User: What is the target, and where is its binding site?

Advisor: It is bL25, a protein of the large ribosomal subunit of Vibrio cholerae serotype O1. The modelled site spans a face of strands and the neighbouring loops and helices.

User: The binder is an antibody Fv, with each chain numbered sequentially.

Target: MKFEAVLRTDLGKGASRRLRNTGYFPAIVYGGEAAPVSISLNHDDVMNQMDKPEFYEAIVLVIDGQEVKVKPQDVQRHAYKPKVEHMDFIRI

Starting design: VH: QITLKESGPTLVKPTQTLTLTCTVSGFSLTDYKVNWIRQPPGKALEWLGVIFTLGGAVYNAAFMSRLTITKDNSKNQVVLTMNNMDPVDTATYYCARESGDNFSRSFGYWGQGTLVTVSS VL: DIQMTQSPSSLSASVGDRVTITCKASQDIYDNLAWYQQKPGKAPKLLIYDADTRFTGVPDRFSGSGYGTDFTFTISSLQPEDIATYFCQQYFGGRSTFGQGTKLEIK

Co-folded model of the target and the binder:
């Protein structure tokens, strides 16, 4: 499964809240040789796949037109809404 | 009340394997990462690794050949295993939970630490 | 790996002084920086996270600033109980790194 990702440039205070208000959520990609990168993902696109076992094994993120193979490492959820607040991905 | 407590041996001989258990209370290991940090006497803090909510672990590169971090979510336990102990590994070992405020990865909650001495 | 260079390694100051400690990251970590206080024989205590946000219960004489690679920790008016070693920590990505520490003493 594959998701379009957008590099984040607005990382200041409140940026994550503003991002979530647009239907996206913040995530981070790290591991391997490259430096960590902060991205955003479409919330509903990701949430609709999170009940599938394949989601937790391997994902392809498209970042600036380049495919990056990753695995979900961490999911941070809203305390009482069915929403993803943040995710960690490790490069595989 | 969020608590973490390290337990295990306080004396280990060189070449032996250290096993430390961090027992947590007041939160679920499915919701929060737990980190291990050590501090040799009189020296700086040294991050060892983290176990993630989904069960993967990431280690400090200097230790990844001999360090394993695992957990049992139902027992509220995180386990550090370090092979081939050496006298330079003498340190106080801490487990810590991330703060969680604004999804910060700072360490807001620490165990009291346990001193592990490696000597013949 | 992201390395943290903390300075100074030690300093002495008088009660009431303004104290400044710095950390420099080897690459952009944005605001992913925390500051800790550690007293002898005790676990570290979180003071500041996300570069400039005080943790719960932390007195407002403690502050932090910075973004990107250069970060500053300030005690606006040093108190006797502030004798400790101070550490910065970066947490950008899956790995974390501590600075080497700054031992603060009172003249």
């Amino acid at each position: 499964m594959k998701f379009e990702a957008v590099l984040r440039t607005d990382l200041g205070k409140g940026a994550s809240r503003r991002l979530r208000n647009t239907g996206y959520f913040p995530a981070i990609v790290y591991g391997g040789e490259a430096a960590p990168v902060s991205i955003s993902l479409n919330h509903d696109d990701v949430m609709n796949q999170m009940d599938k076992p394949e989601f937790y094994e391997a994902i392809v993120l498209v970042i600036d037109g380049q495919e990056v193979k990753v695995k979900p490492q961490d999911v941070q959820r809203h305390a009482y809404k069915p929403k993803v607040e943040h995710m960690d991905f490790i490069r595989i | 009340q969020i608590t973490l407590k390290e337990s295990g041996p306080t004396l280990v001989k060189p070449t032996q394997t250290l096993t430390l258990t961090c027992t947590v209370s007041g939160f679920s290991l499915t919701d929060y990462k737990v980190n291990w940090i050590r501090q040799p006497p009189g020296k700086a803090l040294e991050w060892l690794g983290v176990i993630f909510t989904l069960g993967g672990a990431v280690y400090n590169a200097a230790f990844m050949s001999r360090l394993t971090i695992t957990k049992d979510n139902s027992k509220n336990q995180v386990v550090l295993t370090m092979n081939n102990m050496d006298p330079v590994d003498t340190a106080t070992y801490y487990c810590a939970r991330e703060s969680g405020d604004n999804f910060s990865r700072s360490f807001g909650y620490w165990g009291q630490g346990t001193l592990v001495t490696v000597s013949s | 790996d992201i390395q943290m260079t903390q300075s100074p390694s030690s300093l002495s100051a008088s009660v009431g002084d303004r104290v400044t400690i710095t950390c420099k990251a080897s690459q952009d970590i944005y605001d992913n920086l925390a500051w800790y206080q550690q007293k002898p024989g005790k676990a570290p205590k979180l003071l500041i996270y996300d570069a400039d946000t005080r943790f719960t219960g932390v007195p407002d004489r403690f502050s932090g600033s910075g973004y990107g690679t250069d970060f500053t920790f300030t005690i606006s008016s040093l108190q006797p109980e502030d004798i400790a070693t101070y550490f910065c920590q970066q947490y950008f990505g899956g790995r974390s790194t501590f600075g080497q520490g700054t031992k603060l003493e009172i003249k």

What does p.Leu54Phe in VH CDR-H2 do?

Advisor: All structures and outcomes here come from computation, not experiment. The starting design has no reliable placement on the target, so Leu54 has no assignable contacts. The predicted effect is neutral: the variant is just as poorly placed. The start remains the parent, the best design so far, on which each round builds.

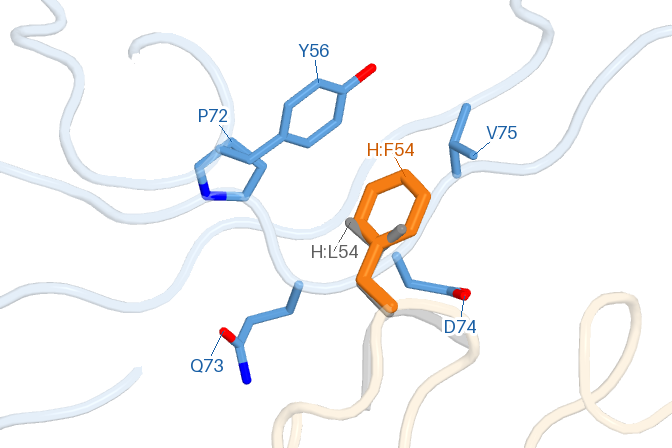
VH p.Leu54Phe near target Pro72, Gln73 and Asp74, with the old side chain gray, the new one orange and target residues blue. Only one of the repeated predictions is pictured each time, with dashes for its possible hydrogen bonds; the text follows the consensus of the predictions, so the two can differ.

User: And p.Gly56Gln in the same VH loop?

Advisor: Gly56 likewise has no defined partner. Predicted affinity stays equally poor, with no trustworthy pose to interpret, and the change is dropped.

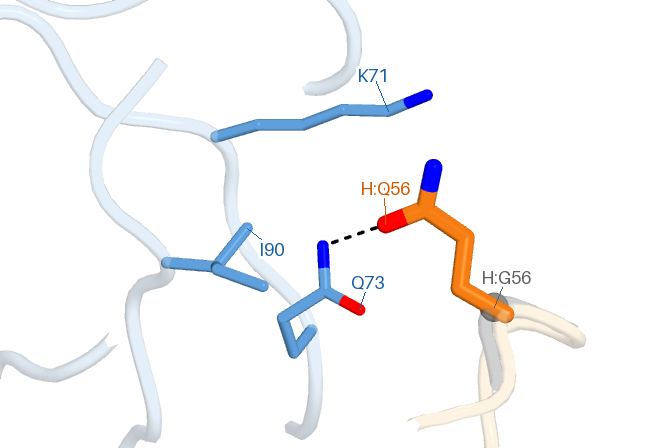
VH p.Gly56Gln near target Lys71, Gln73 and Ile90.

User: What about VH p.Phe103Tyr in CDR-H3 with VL p.Arg95Leu in CDR-L3?

Advisor: Neither old residue has assignable contacts. The pair is expected to enhance affinity and makes the new parent. In the pose that emerges, VH Tyr103 rests against target His86 and hydrogen-bonds through its backbone to target Gln76, while VL Leu95 has no lasting contact. Either change could be responsible.

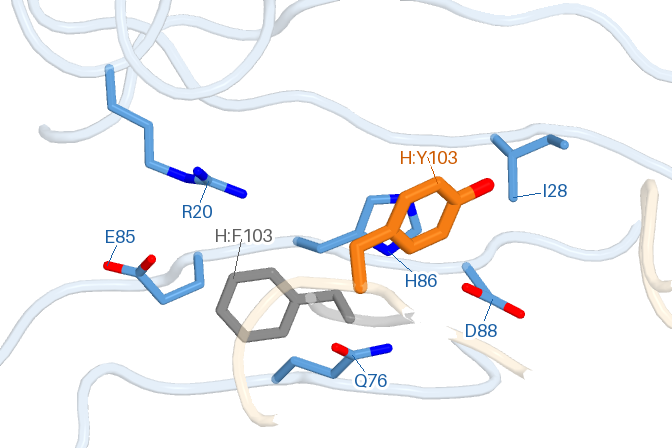
VH p.Phe103Tyr with target Gln76, Glu85 and His86.

User: How do VH p.Asn102Gly and VL p.Thr53Asp fare together?

Advisor: Asn102, in CDR-H3, has no stable partner; Thr53, in CDR-L2, hydrogen-bonds to target Lys13. Predicted affinity hardly moves, so the parent stays. Gly102 is also unengaged, while Asp53 lies against Lys13 in a salt bridge. Trading one polar link to that lysine for another may add little.

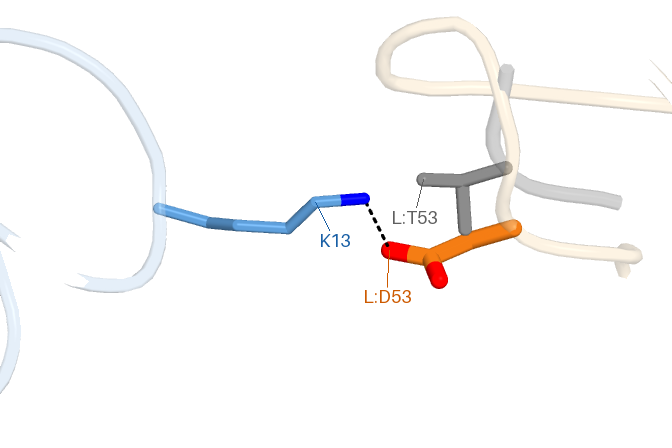
VL p.Thr53Asp beside target Lys13.

User: And VL p.Thr53Asp alone?

Advisor: It replaces the same hydrogen bond to target Lys13. The predicted effect is again neutral, and the change is not kept. This time Asp53 holds no steady contact, suggesting that its salt bridge is not dependable.

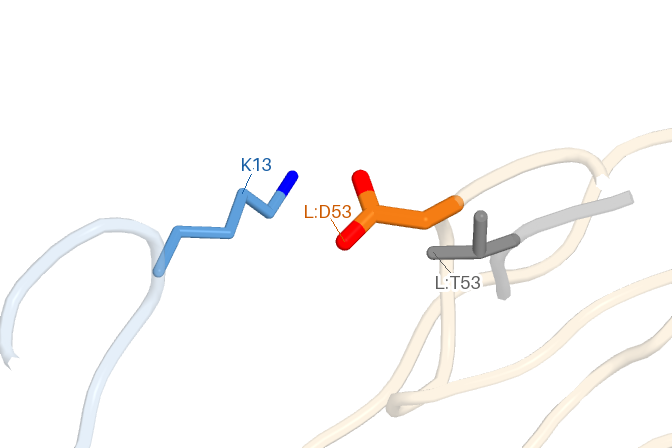
The single change VL p.Thr53Asp, with target Lys13.

User: What happens with VH p.Phe52His plus VL p.Asp50Glu?

Advisor: Phe52, in CDR-H2, sits against target Tyr30, Gln73 and Asp74; Asp50, in CDR-L2, only grazes target Lys13. The result is a large predicted loss, and neither change is kept. The binder no longer finds a reliable pose. A smaller, more polar histidine may fail to replace the phenyl ring's packing, though the longer glutamate could also contribute.

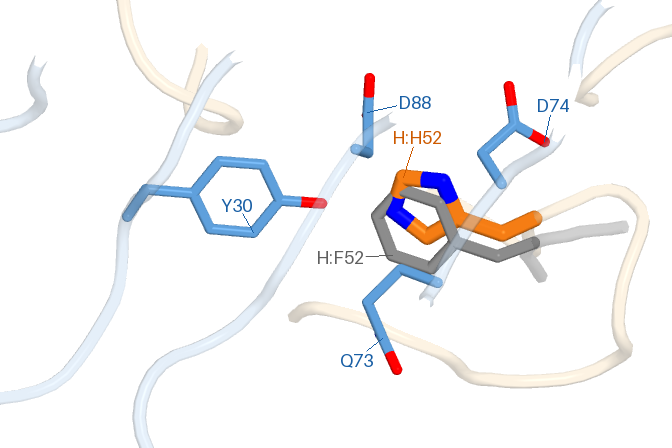
VH p.Phe52His among target Tyr30, Gln73, Asp74 and Asp88.

User: What about its neighbour, VH p.Thr53Tyr?

Advisor: This threonine fits against target Asp74, hydrogen-bonding to it through both backbone and side chain, and also bonds to the backbone of target Val75. The change is predicted to destabilize the complex greatly, so the parent stands. No dependable pose remains. A rigid aromatic ring probably cannot fit so close to the strand while preserving those bonds.

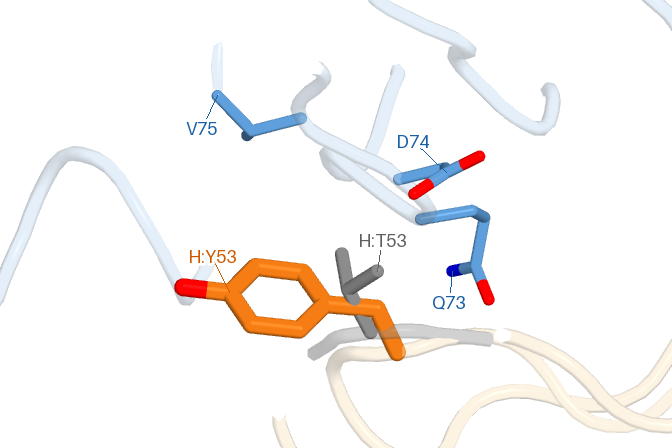
VH p.Thr53Tyr beside target Gln73, Asp74 and Val75.

User: And VH p.Tyr103Asn?

Advisor: Tyr103 touches target His86 and bonds through its backbone to target Gln76. Expected affinity is about the same, and tyrosine stays. Asparagine preserves both contacts, so an aromatic ring appears unnecessary here.

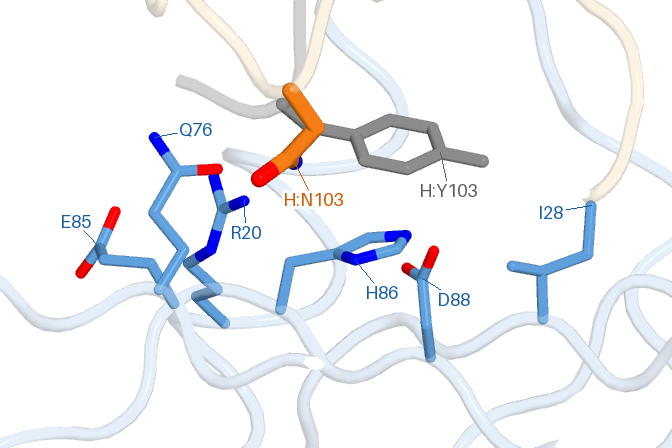
VH p.Tyr103Asn with target Gln76, Glu85 and His86.

User: What does p.Lys33Arg do in VH CDR-H1?

Advisor: Lys33 lies against target Asp74 and forms a salt bridge with it. There is no clear predicted gain or loss, and the parent is unchanged. Arginine bridges both target Asp74 and Asp88, but VH Arg105 loses its own bridge to Asp88, so the charge pairing may simply be redistributed.

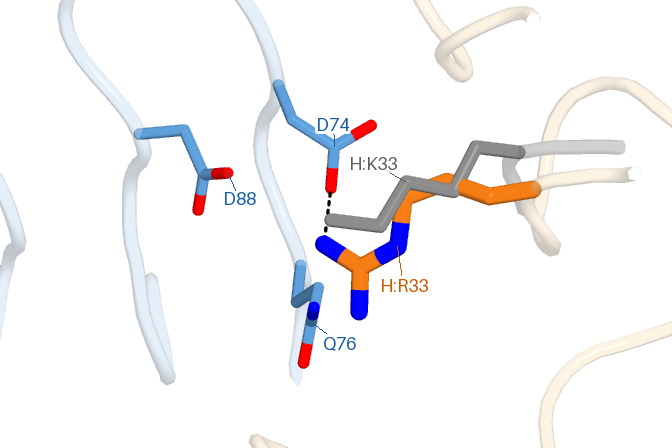
VH p.Lys33Arg near target Asp74, Gln76 and Asp88.

User: How about p.Gly93Arg in VL CDR-L3?

Advisor: Gly93 only brushes target Ile28, Tyr30 and Pro36. This round brings a large predicted gain and a new parent. Arg93 presses on target Pro36 and hydrogen-bonds to target Ser38, while VH Phe52 gains packing against target Asp88 and Ile90. The long side chain probably fills space that glycine leaves empty and helps reseat the binder.

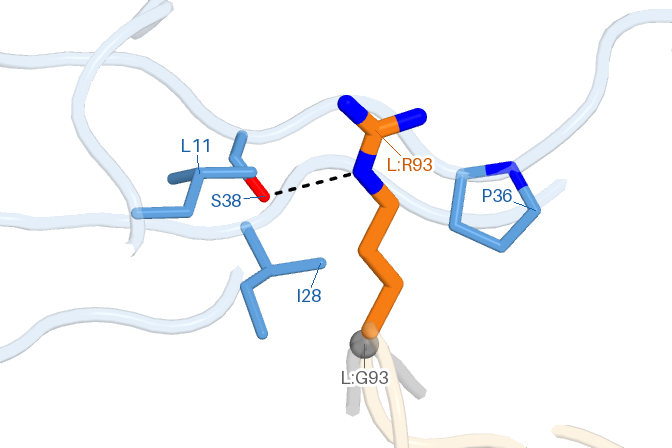
VL p.Gly93Arg near target Leu11, Pro36 and Ser38, with the old binder laid onto the new pose.

User: And VH p.Asp101Leu?

Advisor: Asp101, in CDR-H3, has no persistent target contact. The predicted effect is negligible, so the change is set aside. Leucine finds no partner either, which may explain why swapping a charge for a hydrophobic group matters so little.

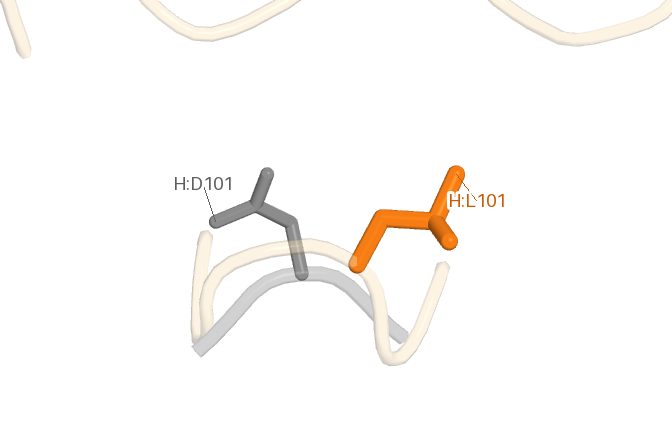
VH p.Asp101Leu, with no target residue close enough to draw.

User: What if VH p.Lys33Arg and VL p.Thr53Asp are combined on this parent?

Advisor: Here Lys33 bridges target Asp74 and Asp88, while VL Thr53 has no steady partner. The pair is expected to reduce affinity slightly and is not kept. Arg33 retains Asp74 but exchanges Asp88 for a hydrogen bond to target Gln76, and Asp53 pairs with target Lys13. VH Phe52 loses contact with target Tyr30, Asp88 and Ile90, which may outweigh the new polar links.

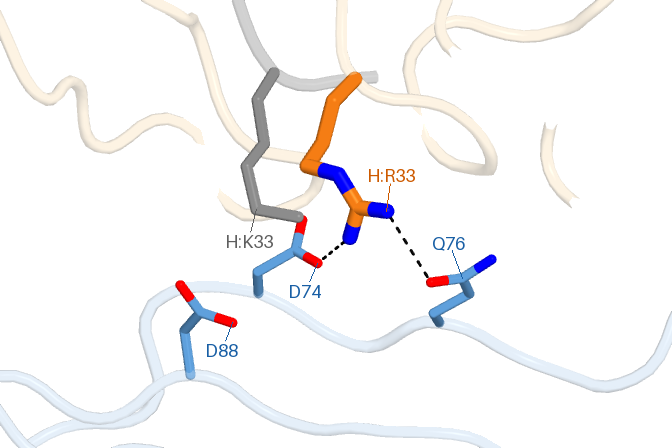
VH p.Lys33Arg with target Asp74, Gln76 and Asp88.

User: What does VL p.Phe92Leu do?

Advisor: Phe92, in CDR-L3, leans on target Leu11. The change is predicted to stabilize the complex and is carried forward. Leu92 keeps that contact, and VL Asp31, Asn32 and framework Tyr67 gain contacts with target Gly12, Leu11 and Asp10, respectively, although VL Arg93 loses its bond to target Ser38. The smaller hydrophobic side chain may let VL settle closer to this loop.

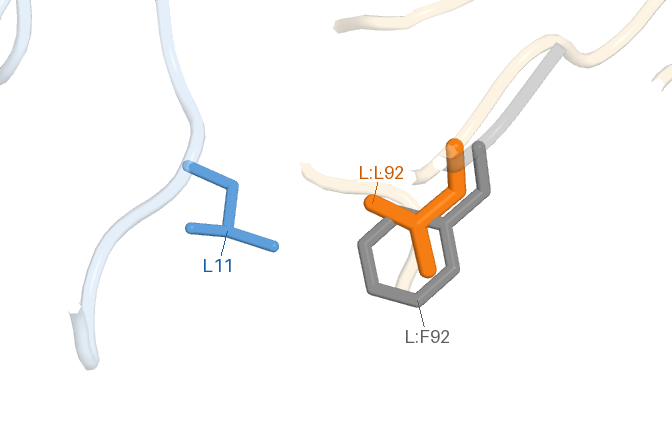
VL p.Phe92Leu beside target Leu11.

User: And p.Thr53Arg with p.Tyr103Phe, both in VH?

Advisor: Thr53 hydrogen-bonds with target Gln73 and Asp74; Tyr103 rests on target Gln76 and His86. Modelled affinity is essentially unchanged, so the parent stays. Arg53 keeps the backbone bond to Asp74, adds a salt bridge to it and bonds to the backbone of target Val75. Phe103 contacts target Arg20, Gln76 and Glu85. Unlike tyrosine, flexible arginine can apparently adapt at position 53, though the two changes could offset each other.

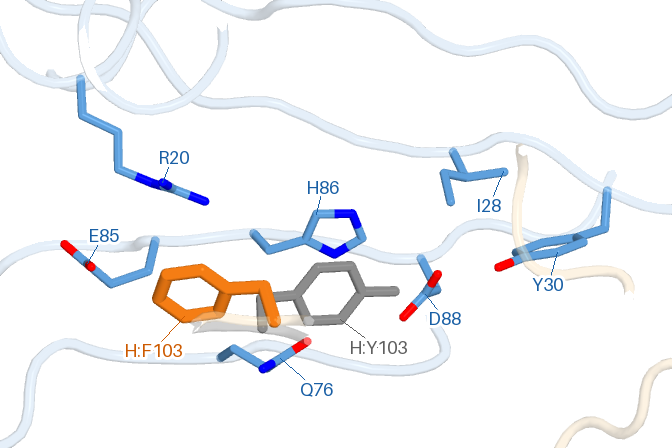
VH p.Tyr103Phe among target Arg20, Gln76, Glu85 and His86.

User: What about VL p.Arg93Gly?

Advisor: Arg93 now lies against target Leu11 and Pro36. The predicted effect is strongly negative, and arginine is retained. Glycine merely skims target Ile28, Tyr30 and Pro36, and VH Thr53 loses its backbone pairing with target Gln73. Since this parent already lacks the bond to target Ser38, arginine's value probably lies in its reach and packing.

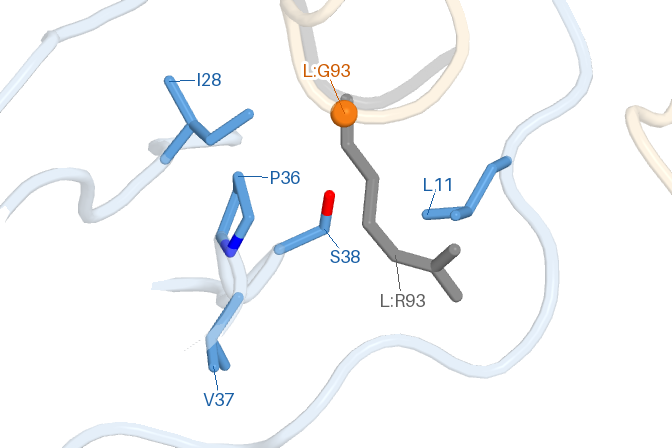
VL p.Arg93Gly near target Leu11, Ile28 and Pro36.

User: Which design is best overall?

Advisor: It is the one carrying VH p.Phe103Tyr with VL p.Phe92Leu, p.Gly93Arg and p.Arg95Leu. It shows a large predicted gain over the start, and its interface is modelled with confidence.

Final design: VH: QITLKESGPTLVKPTQTLTLTCTVSGFSLTDYKVNWIRQPPGKALEWLGVIFTLGGAVYNAAFMSRLTITKDNSKNQVVLTMNNMDPVDTATYYCARESGDNYSRSFGYWGQGTLVTVSS VL: DIQMTQSPSSLSASVGDRVTITCKASQDIYDNLAWYQQKPGKAPKLLIYDADTRFTGVPDRFSGSGYGTDFTFTISSLQPEDIATYFCQQYLRGLSTFGQGTKLEIK

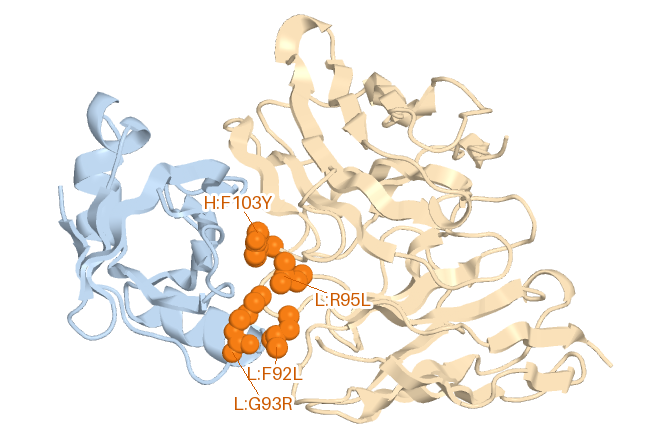
The whole final complex, with the target pale blue, the binder pale orange and side chains that differ from the start as orange spheres.

User: So what does this target want from a binder?

Advisor: The predictions favor a VH that grips the strands. An aromatic VH Phe52 covers target Tyr30, Gln73, Asp74, Asp88 and Ile90, the backbones of VH Thr53 and Leu54 pair with target Gln73, and a positive side chain at VH position 33 meets the two target aspartates.

In VL, they favor a long arginine at position 93 against target Leu11 and Pro36, and leucine over phenylalanine at position 92. Polar residues in CDR-L1 and CDR-L2 surround target Lys13. VL Leu95 ends up against target Pro36, although its contribution is never isolated. VH positions 101 to 103 appear tolerant of the changes tried.

The predictions argue against glycine at VL position 93, tyrosine at VH position 53, and VH His52 combined with VL Glu50. Extra salt bridges bring no predicted gain in these rounds, so close packing and preserved backbone hydrogen bonds look like the better priorities.